How does a small protein hold on to a surface that is partly oily and partly polar? The target, a chitosanase from actinomycetes, poses that problem: its site combines helical aromatic and aliphatic side chains with a polar chain end and a charged strand. A partner has to cover the hydrophobic groups without stranding those that need hydrogen bonds. Here the partner is a nanobody, and every structure and binding effect described is predicted by computation, not measured.

Target sequence: MSQGKKDGVGALGQFIYFDALVMHGPGSDHASFGGIRATARKHASPPSEGGDETEWLNAVLDARVKVVREEAAHDDTSRVDTEQRTFLKARNLDLRTPLVWRTYGDRYEIS

Starting nanobody: EVQLVESGGGVVQPGGSLRLSCVASRITVDDIWVAWYRQTPGNQRDWLATILFEDITIYADSVKGRFTVSRDNAKNTVYLQMNSLRPEDTALYYCRDLEDDYWGQGTLVTVSS

Predicted complex (target, then binder):
């Protein structure tokens, strides 16, 4: 069972997990998705454990930004700070469509 | 162990259609995120599409509008429907659990007259 289903996240959460998996890879080391998730658990609980989904996903994004900044010469956090956090602030957890954004030159669209 | 096996590749003419299958064993396809990739010789594997839970789908720009991912839980299968095929779509096609490091043997698609 994927971690997204185990944690009980909705559509935005699924996308946040997907994006982190693609960028950082699977695994449990500090800079991987598993490490990012472990760091987030120090500050919030996933919805499956009774946590608030918005607080949980912000903790995941905080952990990811920390990893991105630790990787040398890589300081573009716009995918996290501009795009994904904007959807969380609007509480668009189910990703009302159409949604289109770009990061690292790639275009993403959820429909 | 989760295993995903690709099939349905073959030879098709430009403008044609083909449906690839990704059959899971030892897990239900509803419990994983399935991604499709393709590879040409000497190049990296290119991500094409991903299907998440509740049939949420994400596509690369290069295939959007031509390729569609779907899930059939009764057959424990994820499909890649490929329409309006072009010679540039000739490649070895893979499906995988997005959280897995394993790559299968793939299924070959050749678009040629």
């Amino acid at each position: 069972m994927s971690q997204g289903k185990k944690d009980g996240v909705g559509a935005l959460g699924q996308f946040i997990y997907f994006d982190a998996l693609v960028m950082h890879g699977p695994g449990s080391d500090h800079a991987s998705f598993g490490g990012i998730r472990a760091t987030a658990r120090k500050h919030a609980s996933p919805p499956s454990e009774g946590g608030d989904e918005t607080e949980w996903l912000n903790a995941v994004l905080d952990a990811r930004v920390k990893v991105v900044r630790e990787e040398a010469a890589h300081d573009d956090t716009s995918r996290v700070d501009t795009e994904q956090r904007t959807f969380l602030k609007a509480r668009n957890l189910d990703l009302r469509t159409p949604l289109v954004w770009r990061t690292y030159g790639d275009r993403y669209e959820i429909s | 162990e989760v295993q995903l096996v690709e099939s349905g590749g073959g030879v098709v003419q430009p403008g044609g259609s083909l449906r690839l299958s990704c059959v899971a064993s030892r897990i239900t396809v509803d419990d994983i995120w399935v991604a499709w990739y393709r590879q040409t010789p000497g190049n990296q594997r290119d991500w094409l599409a991903t299907i998440l839970f509740e049939d949420i789908t994400i596509y690369a720009d290069s295939v959007k509008g031509r390729f569609t991912v779907s899930r059939d839980n009764a057959k424990n299968t994820v499909y890649l429907q490929m329409n309006s095929l072009r010679p540039e779509d000739t490649a070895l096609y893979y499906c995988r659990d997005l959280e897995d490091d394993y790559w299968g043997q793939g299924t070959l698609v050749t678009v040629s007259s």

Residues are numbered sequentially along each chain, not by an antibody scheme. Mutations are always in the nanobody, and each candidate is built on and compared with the reference, the best design so far.

What happens with Ile32→Val in CDR1 and Leu52→Ile in CDR2?

Result: the candidate scores far below the starting design and has no reliable modelled pose. In the reference, Ile32 grazes target Ser2 and Leu52 rests against target Gln14. Both mutations keep the side chains hydrophobic, so shape may matter, but neither can be blamed individually.

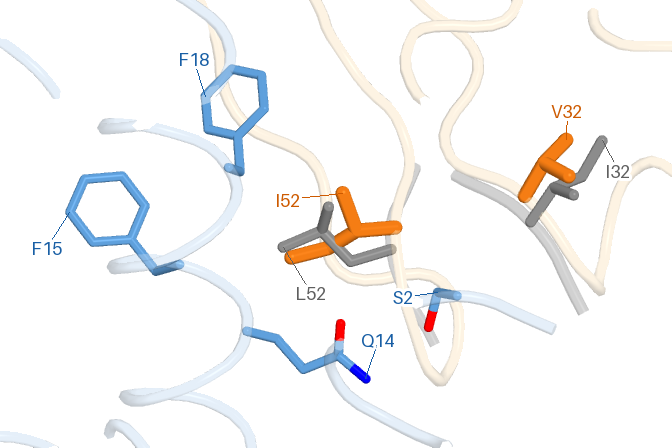
Leu52→Ile and Ile32→Val near target Ser2, Gln14, Phe15 and Phe18, with old side chains gray, new ones orange and target residues blue. Throughout, dashed lines are the polar contacts of just the one model drawn; the description keeps to bonds found in a majority of the models.

How does Phe53→His in CDR2 fare?

Result: it is predicted to be beneficial, and becomes the reference. Like phenylalanine, histidine lies against target Ser2, Lys5 and Gln14 and keeps a backbone hydrogen bond to Gln14. It also hydrogen-bonds to Ser2, suggesting that a polar ring suits these polar neighbors. The gain comes although nanobody Asp30 loses its backbone hydrogen bond to target Lys5.

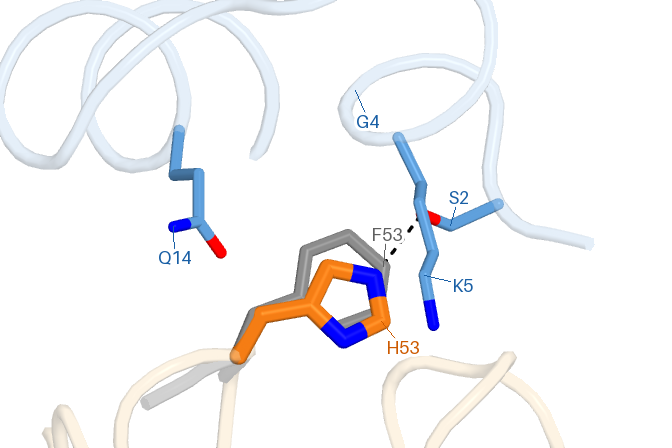
Phe53→His beside target Ser2, Lys5 and Gln14.

What about Leu52→Asp together with Leu98→Ala in CDR3?

Result: the pair is predicted to be strongly deleterious, and no dependable pose emerges. In the reference, Leu52 contacts target Gln14 and Phe18, while Leu98 covers target Phe18 and Leu21. Placing a charge beside an aromatic ring and trimming a hydrophobic contact could each be costly.

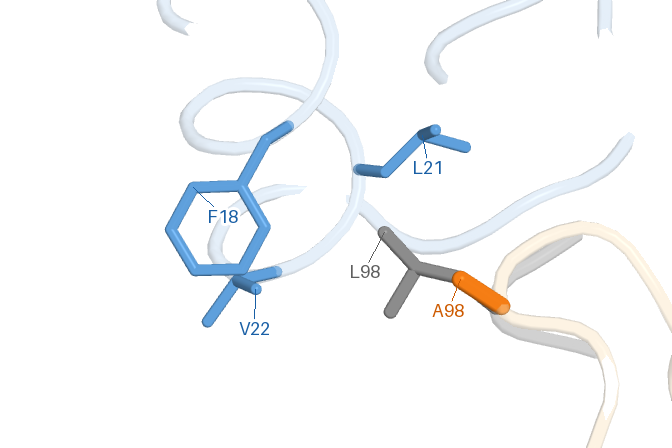
Leu98→Ala, laid onto the earlier design's pose, near target Phe18, Leu21 and Val22.

Does Ile27→Met in CDR1 make a difference?

Result: the mutation is predicted to be neutral, and the reference stays. Either side chain only brushes target Met1, so there is probably little to gain or lose here.

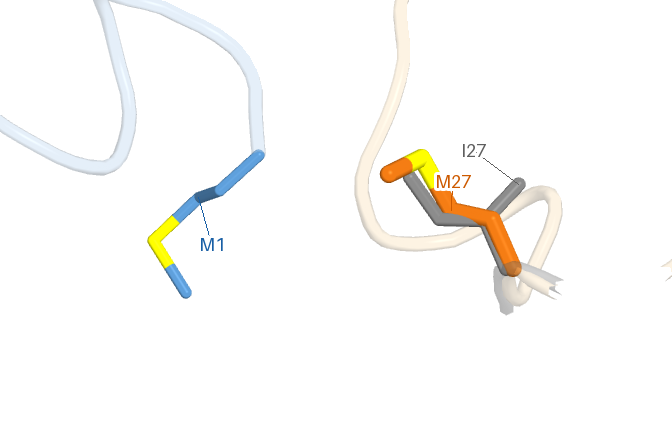
Ile27→Met next to target Met1.

What follows from Glu99→Asp in CDR3?

Result: this candidate scores below the reference. Glutamate lies against target Ser2 and Leu21 and hydrogen-bonds to the backbone of Gln3. Aspartate, one carbon shorter, barely reaches them in this model. The salt bridge from nanobody Lys64 to target Glu109 also disappears, so the cost may not be wholly local.

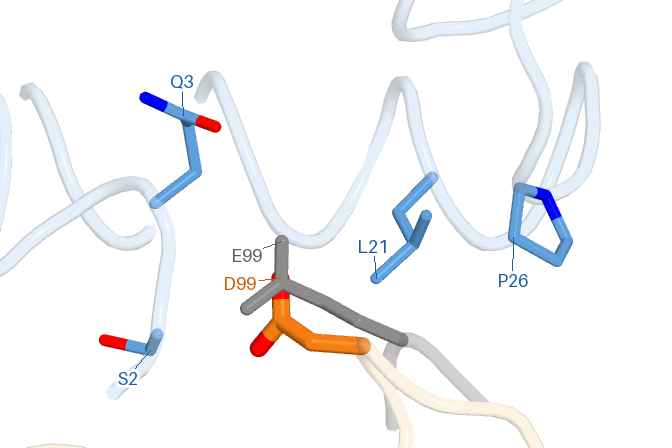
Glu99→Asp near target Ser2, Gln3, Leu21 and Pro26.

How does the design respond to Ile27→Thr with Ile56→Pro in CDR2?

Result: the combination is predicted to be deleterious. Thr27 gives up the faint contact with target Met1, while Pro56 still meets target Ala11, as isoleucine does. Nanobody Glu99 also leaves target Ser2. Proline may constrain the loop, but the contacts do not single out a cause.

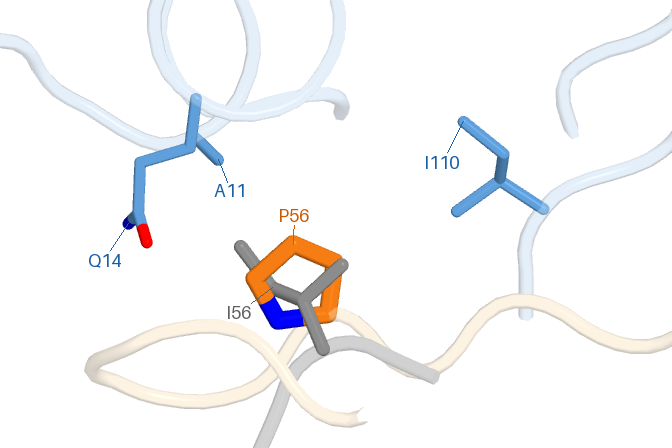
Ile56→Pro near target Ala11, Gln14 and Ile110.

What do Asp30→Val in CDR1 and Leu52→Phe do?

Result: together they score far below the reference, without a trustworthy pose. Asp30 has only a glancing contact with target Lys5, whereas Leu52 sits against target Gln14 and Phe18. A larger ring might crowd that spot, although removing the acid could also contribute.

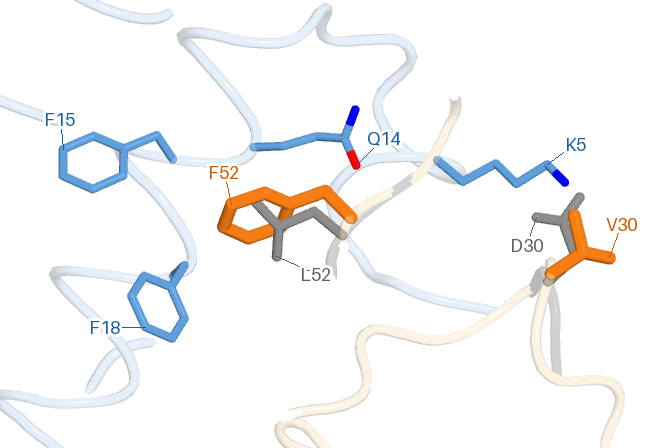
Leu52→Phe and Asp30→Val near target Lys5, Gln14, Phe15 and Phe18.

What if Trp33→Ile in CDR1 accompanies Glu99→Asp?

Result: the candidate scores above the reference and replaces it, carrying both mutations forward. Tryptophan spans target Ser2, Gly4, Gln14, Tyr17 and Leu21 and hydrogen-bonds to Gln14, yet isoleucine scarcely touches Ser2. Asp99 rests on Ser2, and nanobody Leu98 gains target Val22.

Since Glu99→Asp alone is unfavorable, the comparison points to position 33 as the source of the gain, at least alongside Asp99. Lost contacts cannot explain it, but perhaps the bulky tryptophan keeps its neighbors from settling.

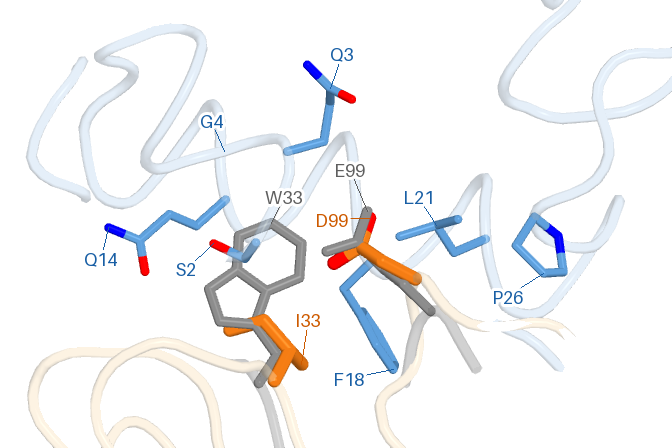
Trp33→Ile and Glu99→Asp near target Ser2, Gln3, Gln14, Phe18 and Leu21.

Where do His53→Phe and Ile58→Ala, both in CDR2, lead?

Result: they are predicted to be strongly deleterious. Phe53 cannot make histidine's hydrogen bond to target Ser2. Ile58 bridges target Phe15 and Phe18, but alanine reaches only Phe18, and the nanobody shifts its position. Both the polar and the hydrophobic loss plausibly count.

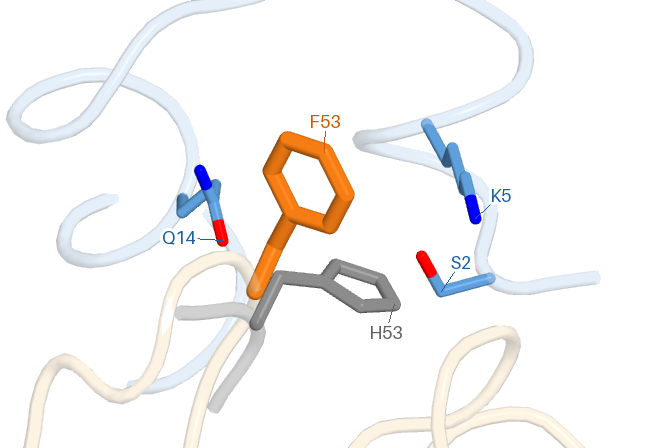
His53→Phe beside target Ser2, Lys5 and Gln14.

What is the effect of Asp31→Leu in CDR1 with Thr50→Tyr in CDR2?

Result: the candidate falls far below the reference, and its placement is uncertain. Asp31 forms a salt bridge with target Lys5 and a backbone-to-backbone hydrogen bond with Ser2; leucine cannot supply the charge. Thr50 sits against target Phe18, where tyrosine may not fit. Either could account for the drop.

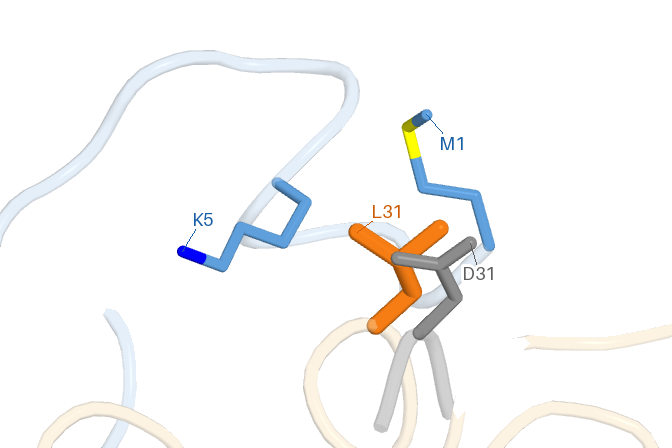
Asp31→Leu near target Met1 and Lys5.

How does Leu52→Tyr fare on its own?

Result: it scores far below the reference, with no credible pose. This time the effect belongs to position 52 alone. Leucine's place against target Gln14 and Phe18 appears poorly suited to a long, rigid ring with a polar tip.

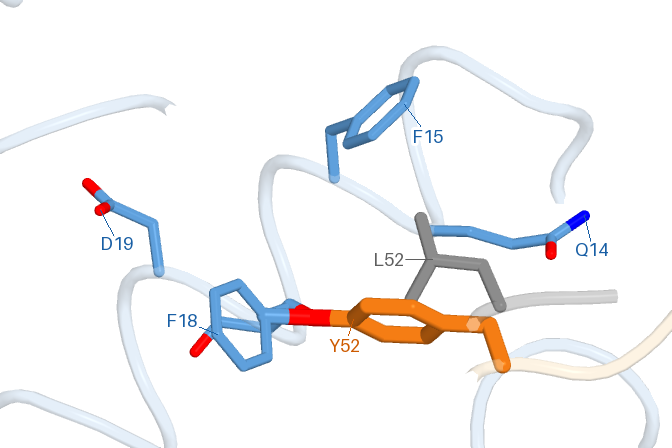
Leu52→Tyr near target Gln14, Phe15, Phe18 and Asp19.

What comes of His53→Thr with Asp99→Glu?

Result: the pair is predicted to be strongly deleterious. Thr53 touches target Lys5 and hydrogen-bonds to Gln14, but loses the bond to Ser2. Glu99 extends beyond Ser2 to target Leu21 and hydrogen-bonds to the backbone of Gln3. Because position 99 gains contacts, losing histidine is the likelier cause, though it is not isolated.

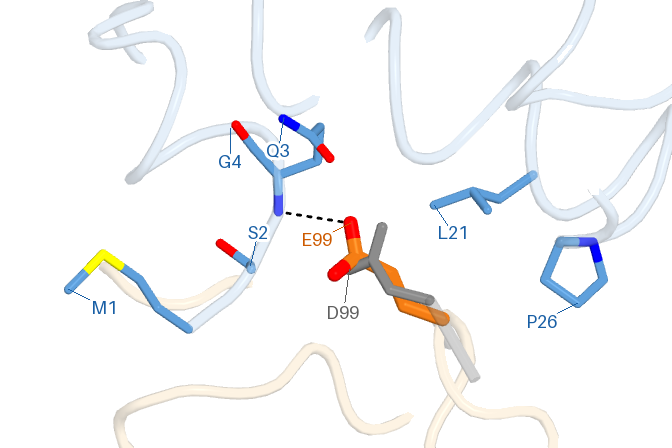
Asp99→Glu near target Ser2, Gln3 and Leu21.

And His53→Ile with Asp55→Gly, also in CDR2?

Result: this candidate lands far below the reference. Ile53 lies against target Ser2 and Gln14, but the hydrogen bonds to both are gone, as is the contact with Lys5. Neither residue at position 55 engages the target steadily. The missing polar contacts are a reasonable explanation, although glycine may also loosen the loop.

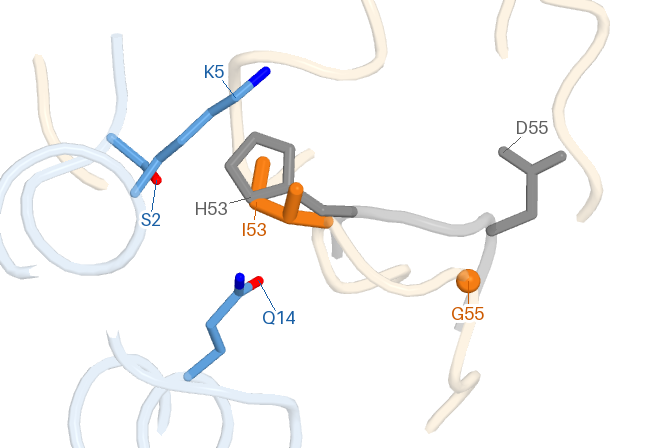
His53→Ile and Asp55→Gly near target Ser2, Lys5 and Gln14.

What does Asp101→Leu in CDR3 change?

Result: it scores level with the reference and is not kept. Leucine settles against target Pro26, which aspartate only skims. An added hydrophobic contact at the rim evidently need not improve predicted binding.

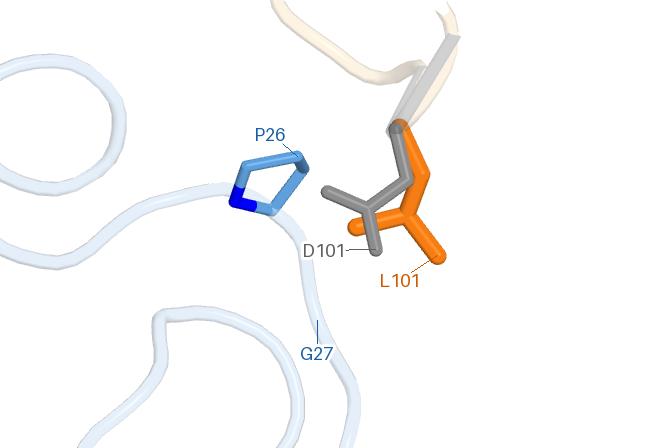
Asp101→Leu beside target Pro26 and Gly27.

What happens with Ile33→Phe?

Result: the mutation is predicted to be beneficial, giving a new reference. Where isoleucine hardly meets target Ser2, phenylalanine contacts Ser2, Gln14, Phe18 and Leu21. Nanobody Glu54 gains a hydrogen bond to Gln14 and Ile56 regains target Ala11, while Leu98 leaves Phe18. A single ring seems to fill the space that isoleucine leaves open, without tryptophan's bulk.

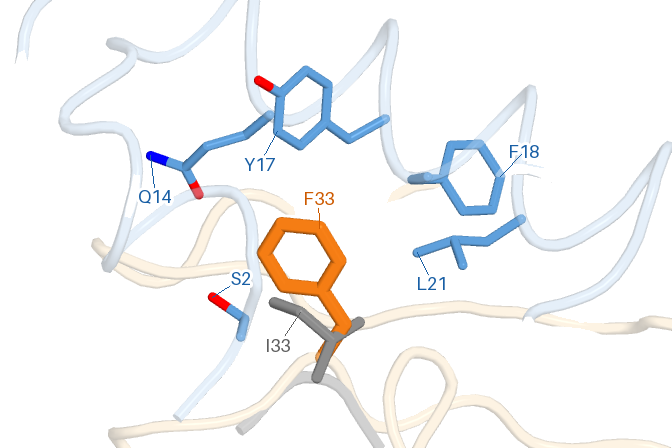
Ile33→Phe among target Ser2, Gln14, Tyr17, Phe18 and Leu21.

How do Leu52→Val and Asp99→Gln perform together?

Result: they score far below the reference, and the model finds no convincing pose. Valine is shorter than the leucine that reaches target Gln14 and Phe18. Glutamine removes the charge from Asp99, which in this reference contacts target Ser2 and hydrogen-bonds to the backbone of Gln3. The two effects cannot be separated.

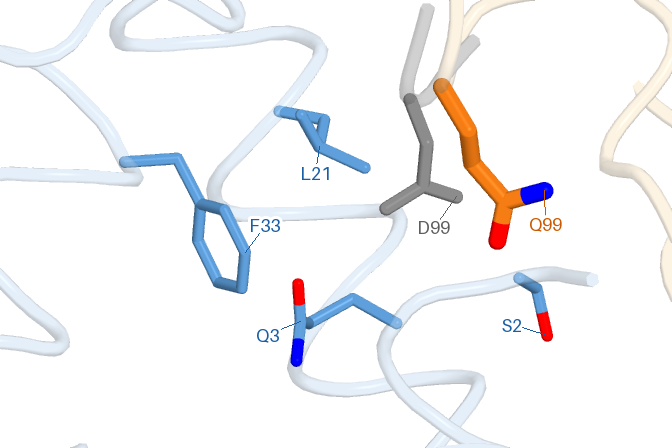
Asp99→Gln near target Ser2, Gln3, Leu21 and Phe33.

Does Tyr59→Gln in CDR2 matter?

Result: the prediction is neutral, so the reference stands. Tyrosine grazes target Arg107 and Tyr108, and glutamine grazes Arg107 and Glu109. Neither seems to rely much on this strand.

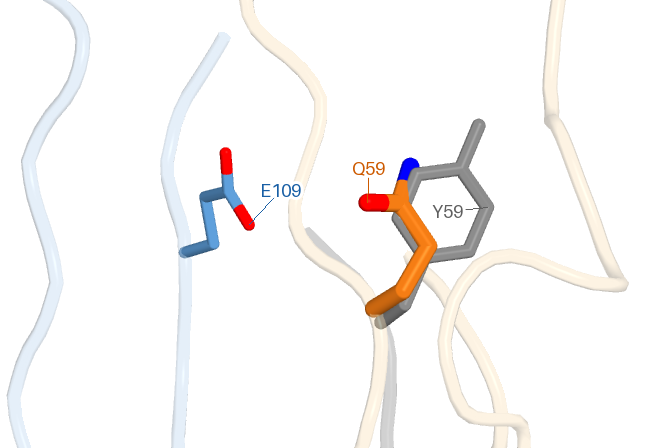
Tyr59→Gln near target Glu109.

What about Leu52→Phe with Asp99→Trp?

Result: the candidate scores below the reference. Phe52 adds target Phe15 to its contacts with Gln14 and Phe18, so a ring can be accommodated here in some settings. Trp99 spreads over target Ser2, Gln3, Gly4, Tyr17, Leu21 and the target's own Phe33, but lacks the hydrogen bond to Gln3. That loss or crowding may outweigh the broader contact.

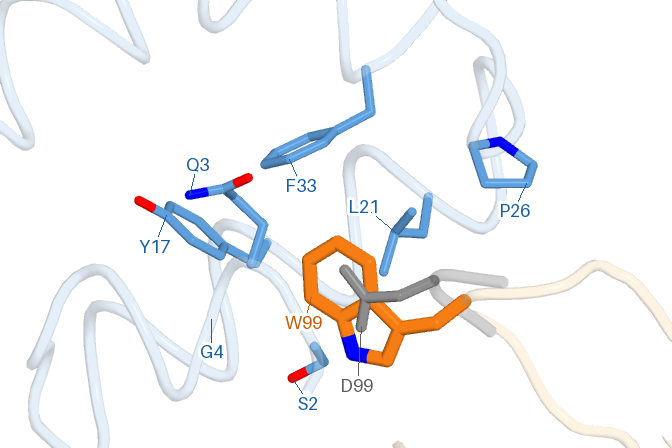
Asp99→Trp near target Ser2, Gln3, Tyr17, Leu21 and Phe33.

The best design overall is therefore the reference established by Ile33→Phe. It differs from the start by Trp33→Phe, Phe53→His and Glu99→Asp, scores far above it, and has a confidently predicted interface.

Final nanobody: EVQLVESGGGVVQPGGSLRLSCVASRITVDDIFVAWYRQTPGNQRDWLATILHEDITIYADSVKGRFTVSRDNAKNTVYLQMNSLRPEDTALYYCRDLDDDYWGQGTLVTVSS

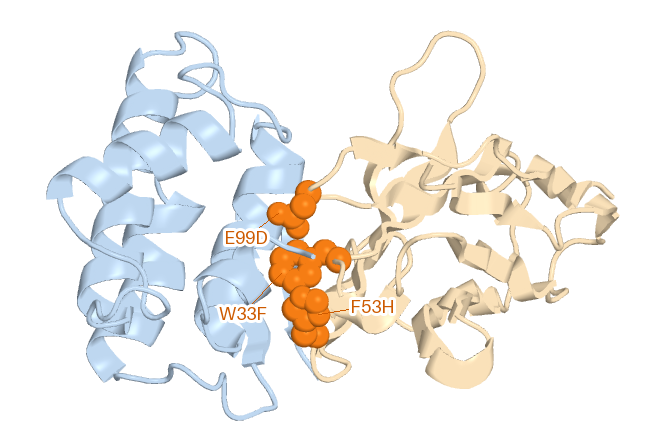
The whole final complex, with the target pale blue, the nanobody pale orange and side chains that differ from the start as orange spheres.

What, then, does this target want? The predictions favor a closely fitted hydrophobic cover over target Phe15, Phe18, Leu21 and Val22, supplied by nanobody Phe33, Trp47, Thr50, Leu52, Ile58 and Leu98. Position 33 does best with a medium-sized aromatic ring. Position 52 favors leucine: every candidate replacing it scores lower, although only tyrosine is tested alone.

At the target's polar chain end, the predictions favor His53, a ring that can hydrogen-bond to Ser2. The best design also keeps Asp31 paired with target Lys5 and an acid at position 99 near the backbone of Gln3, though aspartate is not shown to be better there than glutamate. Positions 27, 59 and 101 tolerate the single mutations tried but gain nothing from them.

The predictions argue against reshaping Leu52, removing the polar ring at 53, and adding bulk merely to touch more of the target. Paired mutations also suggest caution about losing the charge at 31, enlarging Thr50, or trimming Ile58 and Leu98.